# A nanobody against Nitrincola topoisomerase II

The starting design is a 122-residue nanobody that lays its CDR3 along a strand of the target, topoisomerase II from Nitrincola (possibly a single domain of it). All structures and outcomes here are computed predictions, untested by experiment.

Target sequence: MHYVIIDLAISRDEYMKYYRGQAVQISSRARDGRIVRLPASVMRQFITLSGLRGSFAVYYDEHGRLQQIDRLS

Starting nanobody: QVQLQESGGGSVQAGGSLKLSCAASGRTSSINYMGWFRQAPGQDREFVATISRGGSTYYADSVKGRFTISRDNAKNTGYLQMNSLKPEDTAVYYCAADTSSSDSVIVRYDYWGQGTQVTVSS

Numbering is sequential along each chain, with no antibody scheme. The binder's V105 and V107 pair backbone to backbone with the target's R37 and I35, and its D98 forms a salt bridge with R37. The binder's Y33, T50 and Y58 gather around the target's I35. Each design is compared with the working design, the best so far.

## CDR2 and the CDR3 strand

Y to R at position 58 is predicted to reduce affinity sharply. The tyrosine packs on the target's S28 and I35, and with arginine no reliable pose emerges. A flexible cation probably replaces that ring poorly, especially near the target's R29.

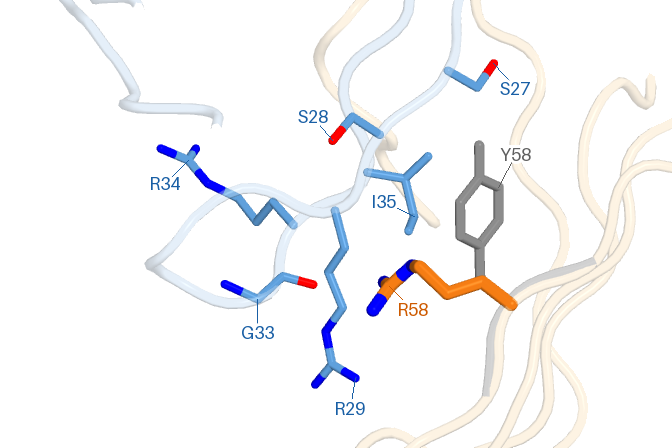
Y to R at 58, overlaid on the earlier pose near target S28, R29 and I35, with the old side chain gray, the new one orange and target residues blue. Only one of the repeated predictions is pictured each time, with dashes for its possible hydrogen bonds; the description keeps to bonds found in a majority of the models.

With Y to R at position 58 and I to L at position 106, the binder is expected to bind far less strongly. I106 normally rests on the target's V4, R34 and Y60, but the placement is again uncertain. The arginine alone suffices to explain this.

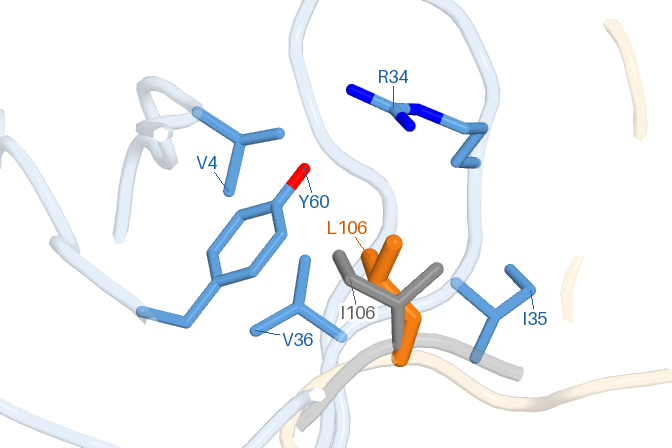
I to L at 106, beside target V4, R34 and Y60.

The design with S to T at position 100 and I to L at position 106 is predicted to bind about equally well. T100 hydrogen-bonds to the target's R37 through its backbone, while L106 keeps R34 and Y60 but leaves V4. These conservative swaps seem tolerated, though neither is kept.

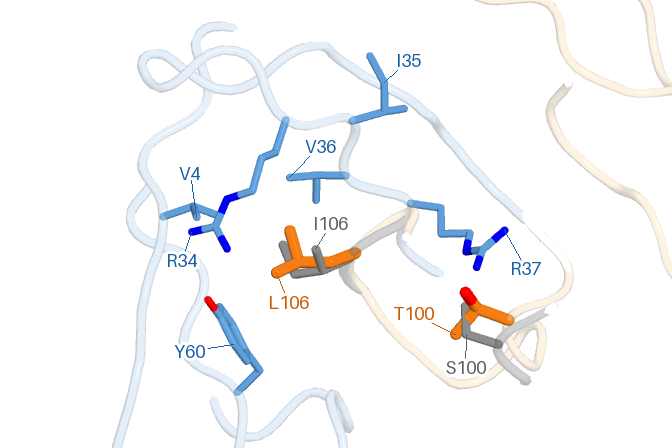
S to T at 100 and I to L at 106, with target V4, R34, R37 and Y60.

S to W at position 104 with V to E at position 107 has a strongly unfavorable predicted effect. No convincing pose remains. V107 lies on the target's I35 and R37, and a carboxylate may suit that nonpolar contact badly, though the bulky tryptophan could also be responsible.

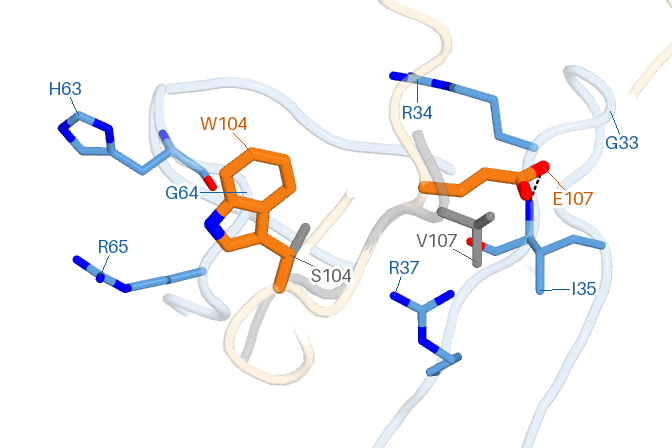
S to W at 104 and V to E at 107, near target I35, R37 and G64.

V to S at position 105 with V to K at position 107 is unfavorable for predicted binding, and the pose is unresolved. V105 ordinarily packs on the target's L38, Y60 and L66. Both mutations put polar groups where nonpolar, strand-favoring valines sat, a likely cause.

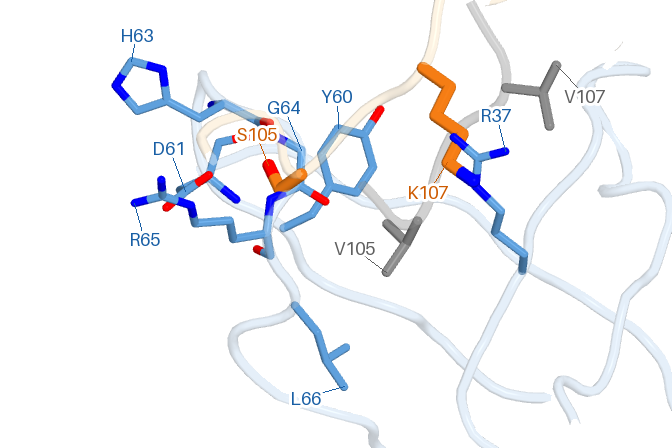
V to S at 105 and V to K at 107, overlaid on the earlier pose near target R37, Y60 and L66.

## The CDR3 tip and its flanks

D to W at position 103 greatly enhances predicted affinity and enters the working design. The aspartate only grazes the target's G64 and R65; the tryptophan brushes H63 through L66, and the binder's Y58 gains a hydrogen bond to the target's S27. Such light contacts do not fully explain so large a gain.

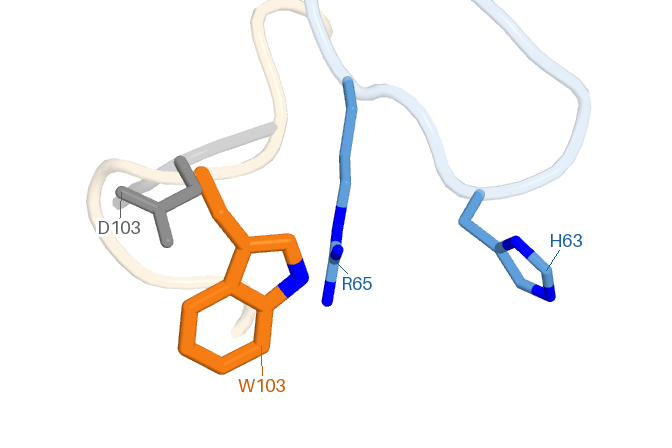
D to W at 103, beside target H63 and R65.

Given S to W at position 102 and V to S at position 105, the binder is expected to bind much less strongly. S102 hardly reaches the target's Q25, whereas V105 sits in a hydrophobic pocket. As before with serine at 105, no dependable pose appears, which points toward the lost valine without clearing the tryptophan.

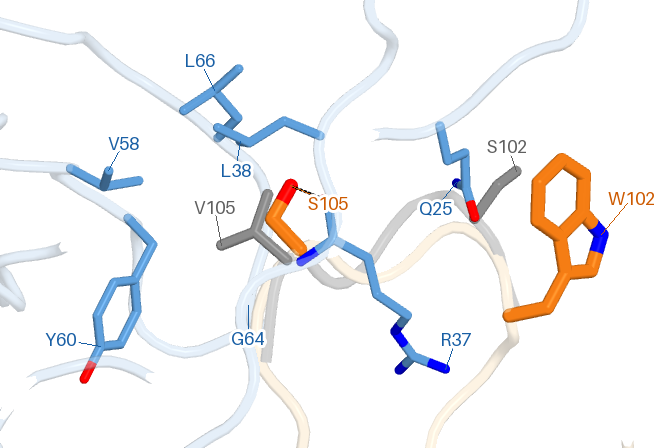
S to W at 102 and V to S at 105, with target Q25, L38, Y60 and L66.

The design with Y to F at position 59 and V to E at position 107 is predicted to bind much worse, and cannot be placed reliably. Y59 bonds to the target's R29 through its backbone, which phenylalanine could also do, so suspicion falls again on glutamate beside the target's I35.

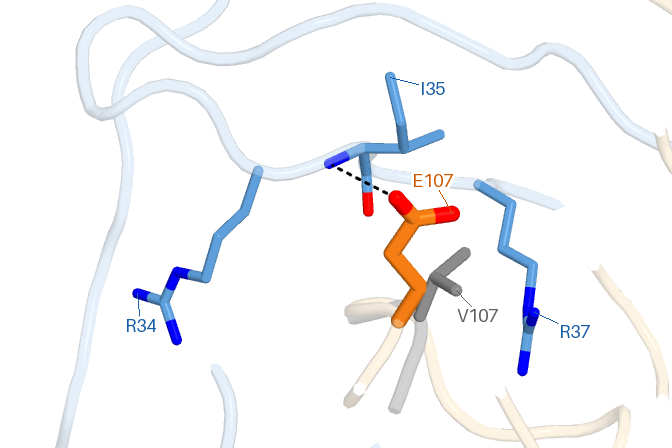
V to E at 107, near target R34, I35 and R37.

S to Y at position 104 has an unfavorable predicted effect. The tyrosine keeps the backbone bond to the target's R37 and adds packing on H63 to that on G64. However, the binder's Y58 leaves the target's R29 and its V105 leaves L38, suggesting a shift in seating.

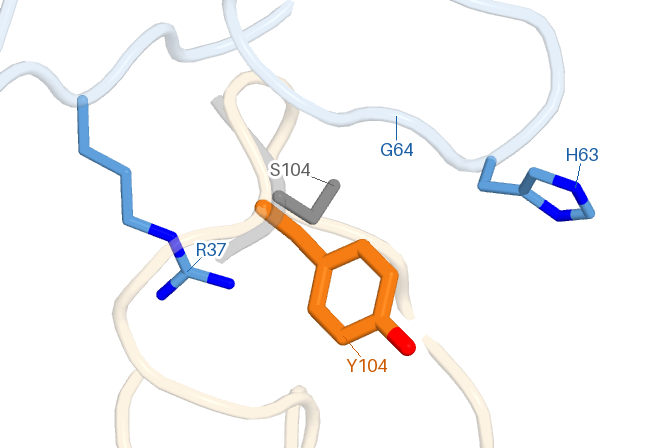
S to Y at 104, with target R37, H63 and G64.

R to S at position 108 is unfavorable for modelled binding. The arginine only skims the target's H63, and serine makes no lasting contact. The effect looks indirect: although the binder's S102 gains a bond to Q25, its Y58 loosens from the target's S28 and R29, and its S104 from G64.

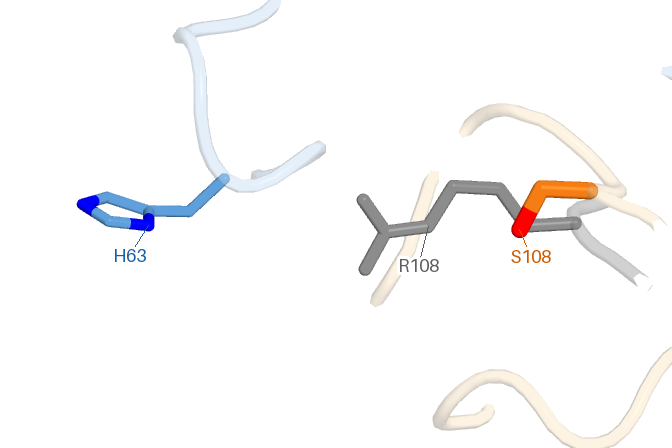
R to S at 108, near target H63.

## The CDR2 tyrosine and the hydrophobic pocket

Y to F at position 58 with V to L at position 105 sharply reduces predicted affinity. In the working design Y58 hydrogen-bonds to the target's S27 and S28, and phenylalanine loses those bonds. L105 keeps the backbone pairing but trades the target's L66 for V36 and V58. Either change could be costly.

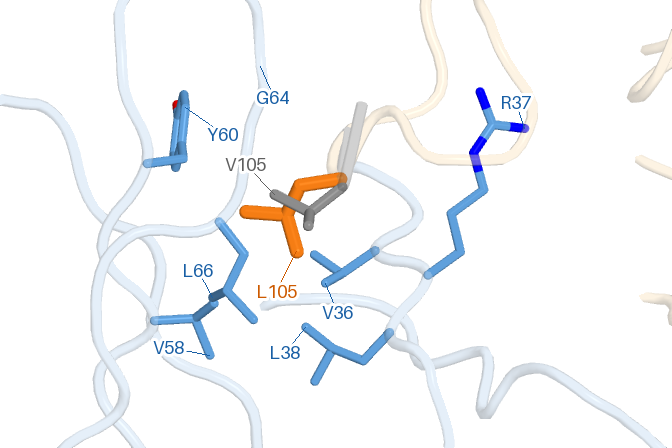
V to L at 105, among target V36, L38, V58, Y60 and L66.

With Y to I at position 58 and V to Y at position 105, the binder is expected to bind far less strongly, and no trustworthy pose results. Isoleucine offers neither ring nor hydroxyl to the target's S27 and S28, and tyrosine may overfill the valine's pocket.

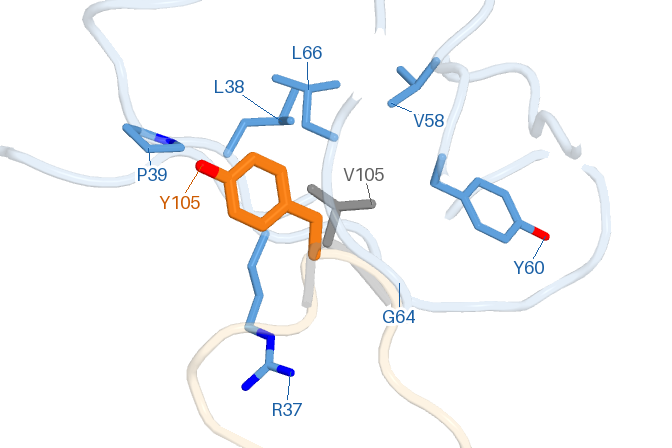
V to Y at 105, among target L38, V58, Y60 and L66.

## The CDR3 tip and CDR1

The design with W to L at position 103 and S to D at position 104 is predicted to bind worse. L103 packs on the target's R65, and D104 exchanges packing on G64 for a salt bridge with R65. Evidently these new contacts do not make up for what tryptophan and serine provide.

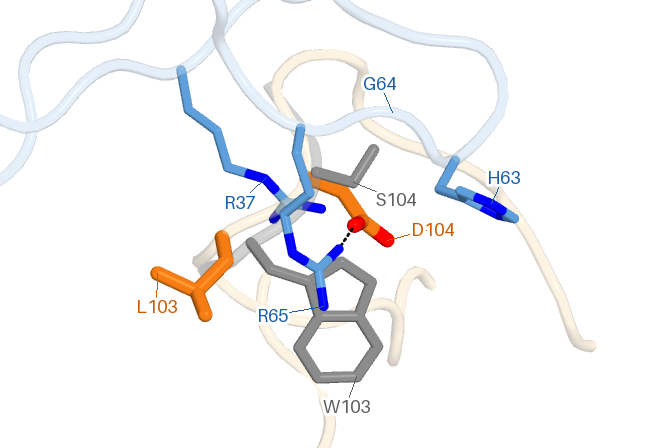
W to L at 103 and S to D at 104, with target R37, G64 and R65.

Y to F at position 33 with S to Y at position 104 has a strongly favorable predicted effect, and both join the working design. F33 gives up a hydrogen bond to the target's S27 but packs on R37 as well as I35, while Y104 covers H63, G64 and R65. The binder's N32 now bonds to the target's Q25, and its S102 and W103 reach P39, though contacts with V4 and L38 lapse.

Since Y104 alone is a predicted setback, F33 makes the difference in this background, perhaps by letting the binder reseat. Whether it would help without Y104 is untested.

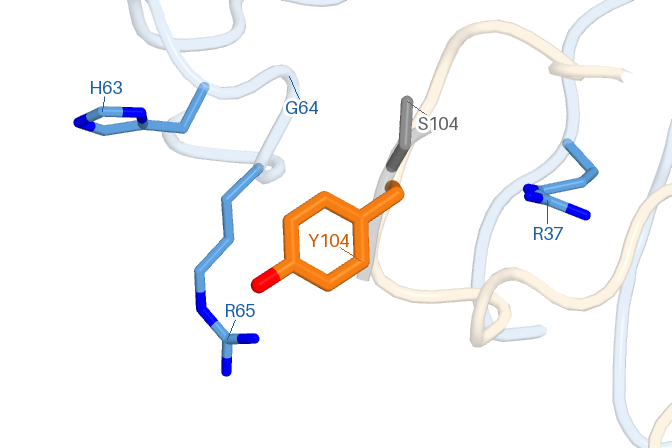
S to Y at 104, against target R37, H63, G64 and R65.

## Around the target's arginines and serines

Y to Q at position 59 with S to E at position 100 is very unfavorable for predicted binding. Q59 keeps the backbone bond to the target's R29, while E100 loses serine's faint contact with R37. The binder's F33, S102 and W103 lose packing on R37, P39 and V42 respectively, but which mutation causes this is unclear.

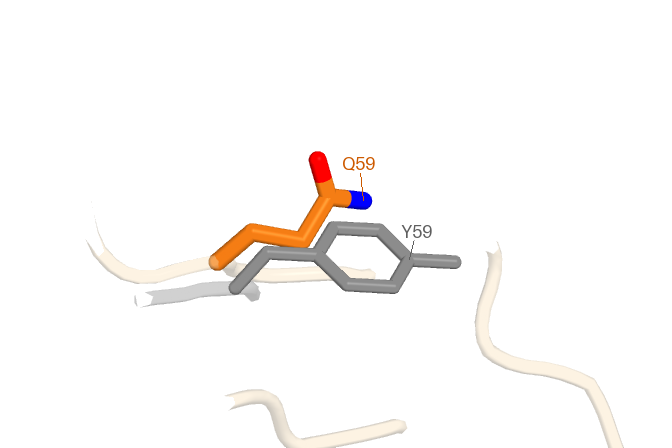
Y to Q at 59, with no target residue close enough to draw.

S to R at position 100 with R to K at position 108 enhances predicted affinity, and both are carried forward. R100 bonds through its backbone to the target's R37 and reaches the backbone of H63, while K108 has no steady contact. The arginine is the more visible contributor, but the mutations are not separated.

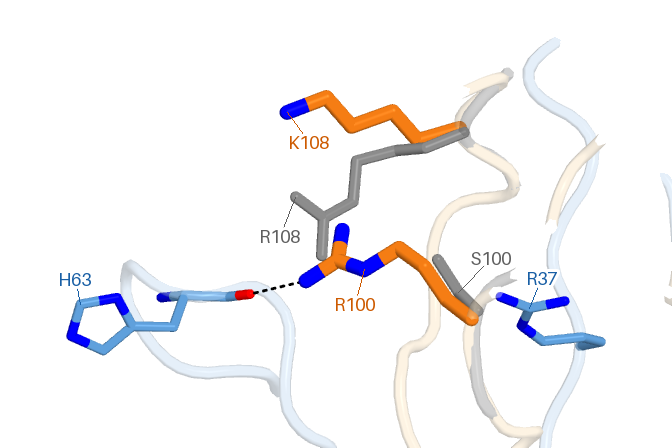
S to R at 100 and R to K at 108, near target R37 and H63.

With R to K at position 100, the binder is expected to bind about as strongly, and the working design keeps arginine. Lysine loses the hydrogen bonds and only brushes the target's R37, so those bonds seem dispensable. A long cationic side chain may be enough.

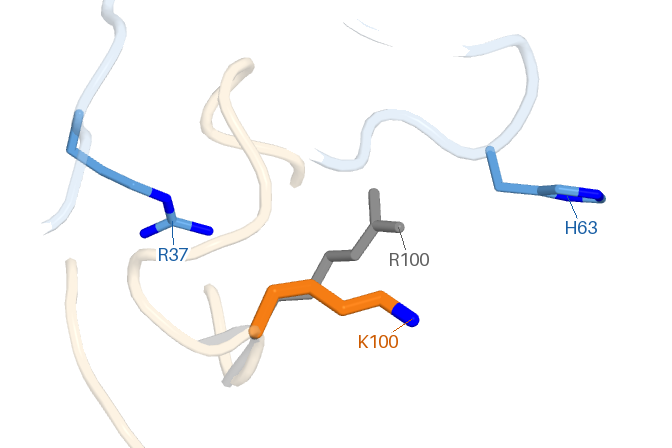
R to K at 100, near target R37 and H63.

The design with S to F at position 52 and W to R at position 103 is predicted to bind much worse. F52 packs on the target's Q25, which serine scarcely touches, and the binder's N32 loses its bond there. W103 by now packs on the target's P39, V42, R65 and L66. Arginine keeps the backbone bond to L66 but loses that packing and brings like charge near R65, a plausible penalty.

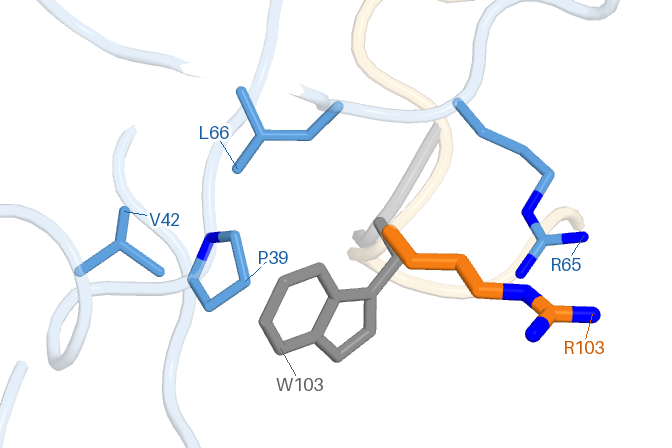
W to R at 103, with target P39, V42, R65 and L66.

Y to F at position 58 with R to P at position 100 is very unfavorable for predicted binding. F58 keeps its packing but again loses the bonds to the target's S27 and S28. P100 loses those to R37 and H63, as lysine does harmlessly, so the missing hydroxyl or proline's rigidity is the likelier cause.

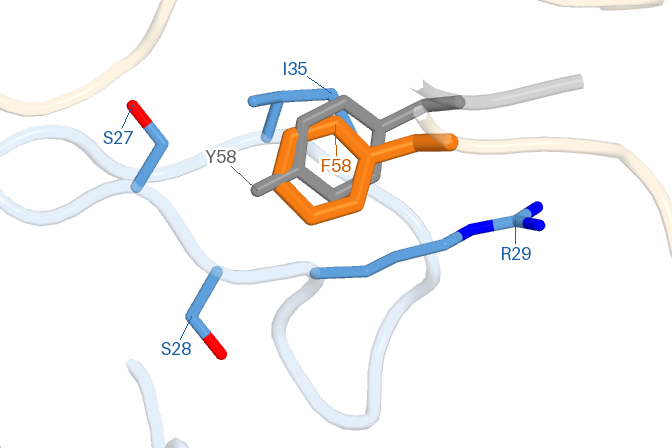
Y to F at 58, beside target S27, S28, R29 and I35.

## The whole interface

The best design carries F33, R100, W103, Y104 and K108. It is predicted to bind far better than the start, with a confidently modelled interface.

Final nanobody: QVQLQESGGGSVQAGGSLKLSCAASGRTSSINFMGWFRQAPGQDREFVATISRGGSTYYADSVKGRFTISRDNAKNTGYLQMNSLKPEDTAVYYCAADTRSSWYVIVKYDYWGQGTQVTVSS

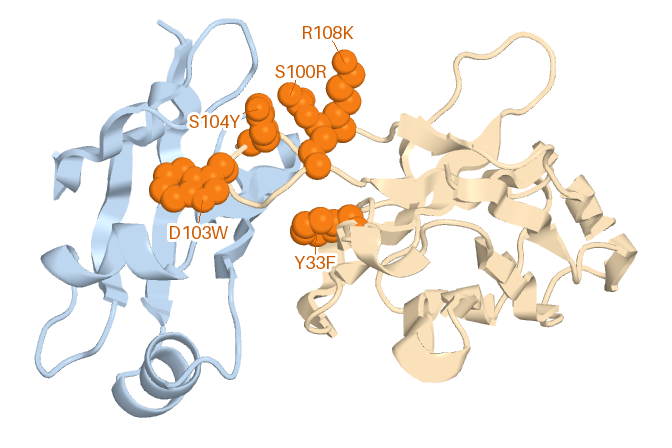
The final complex, target pale blue and binder pale orange, with mutated side chains as orange spheres.

The predictions favor a CDR3 strand paired with the target's I35 to R37, with valines at binder positions 105 and 107 and an aliphatic residue at 106. The binder's D98 keeps its salt bridge to R37 throughout the improvements, though it is never mutated. Position 103 favors tryptophan, spread over the target's P39, V42, R65 and L66, and position 58 favors tyrosine, whose ring and hydroxyl suit the target's S27 to R29. Y104 pays off in company with F33. Arginine or lysine serves at 100, and the best design keeps a cation at 108.

The predictions argue against arginine at binder position 58 and serine at 108. From paired mutations only, they also argue against removing the hydroxyl at 58, enlarging or polarizing 105, charging 107, putting glutamate or proline at 100, and placing a cation at 103 beside the target's R65.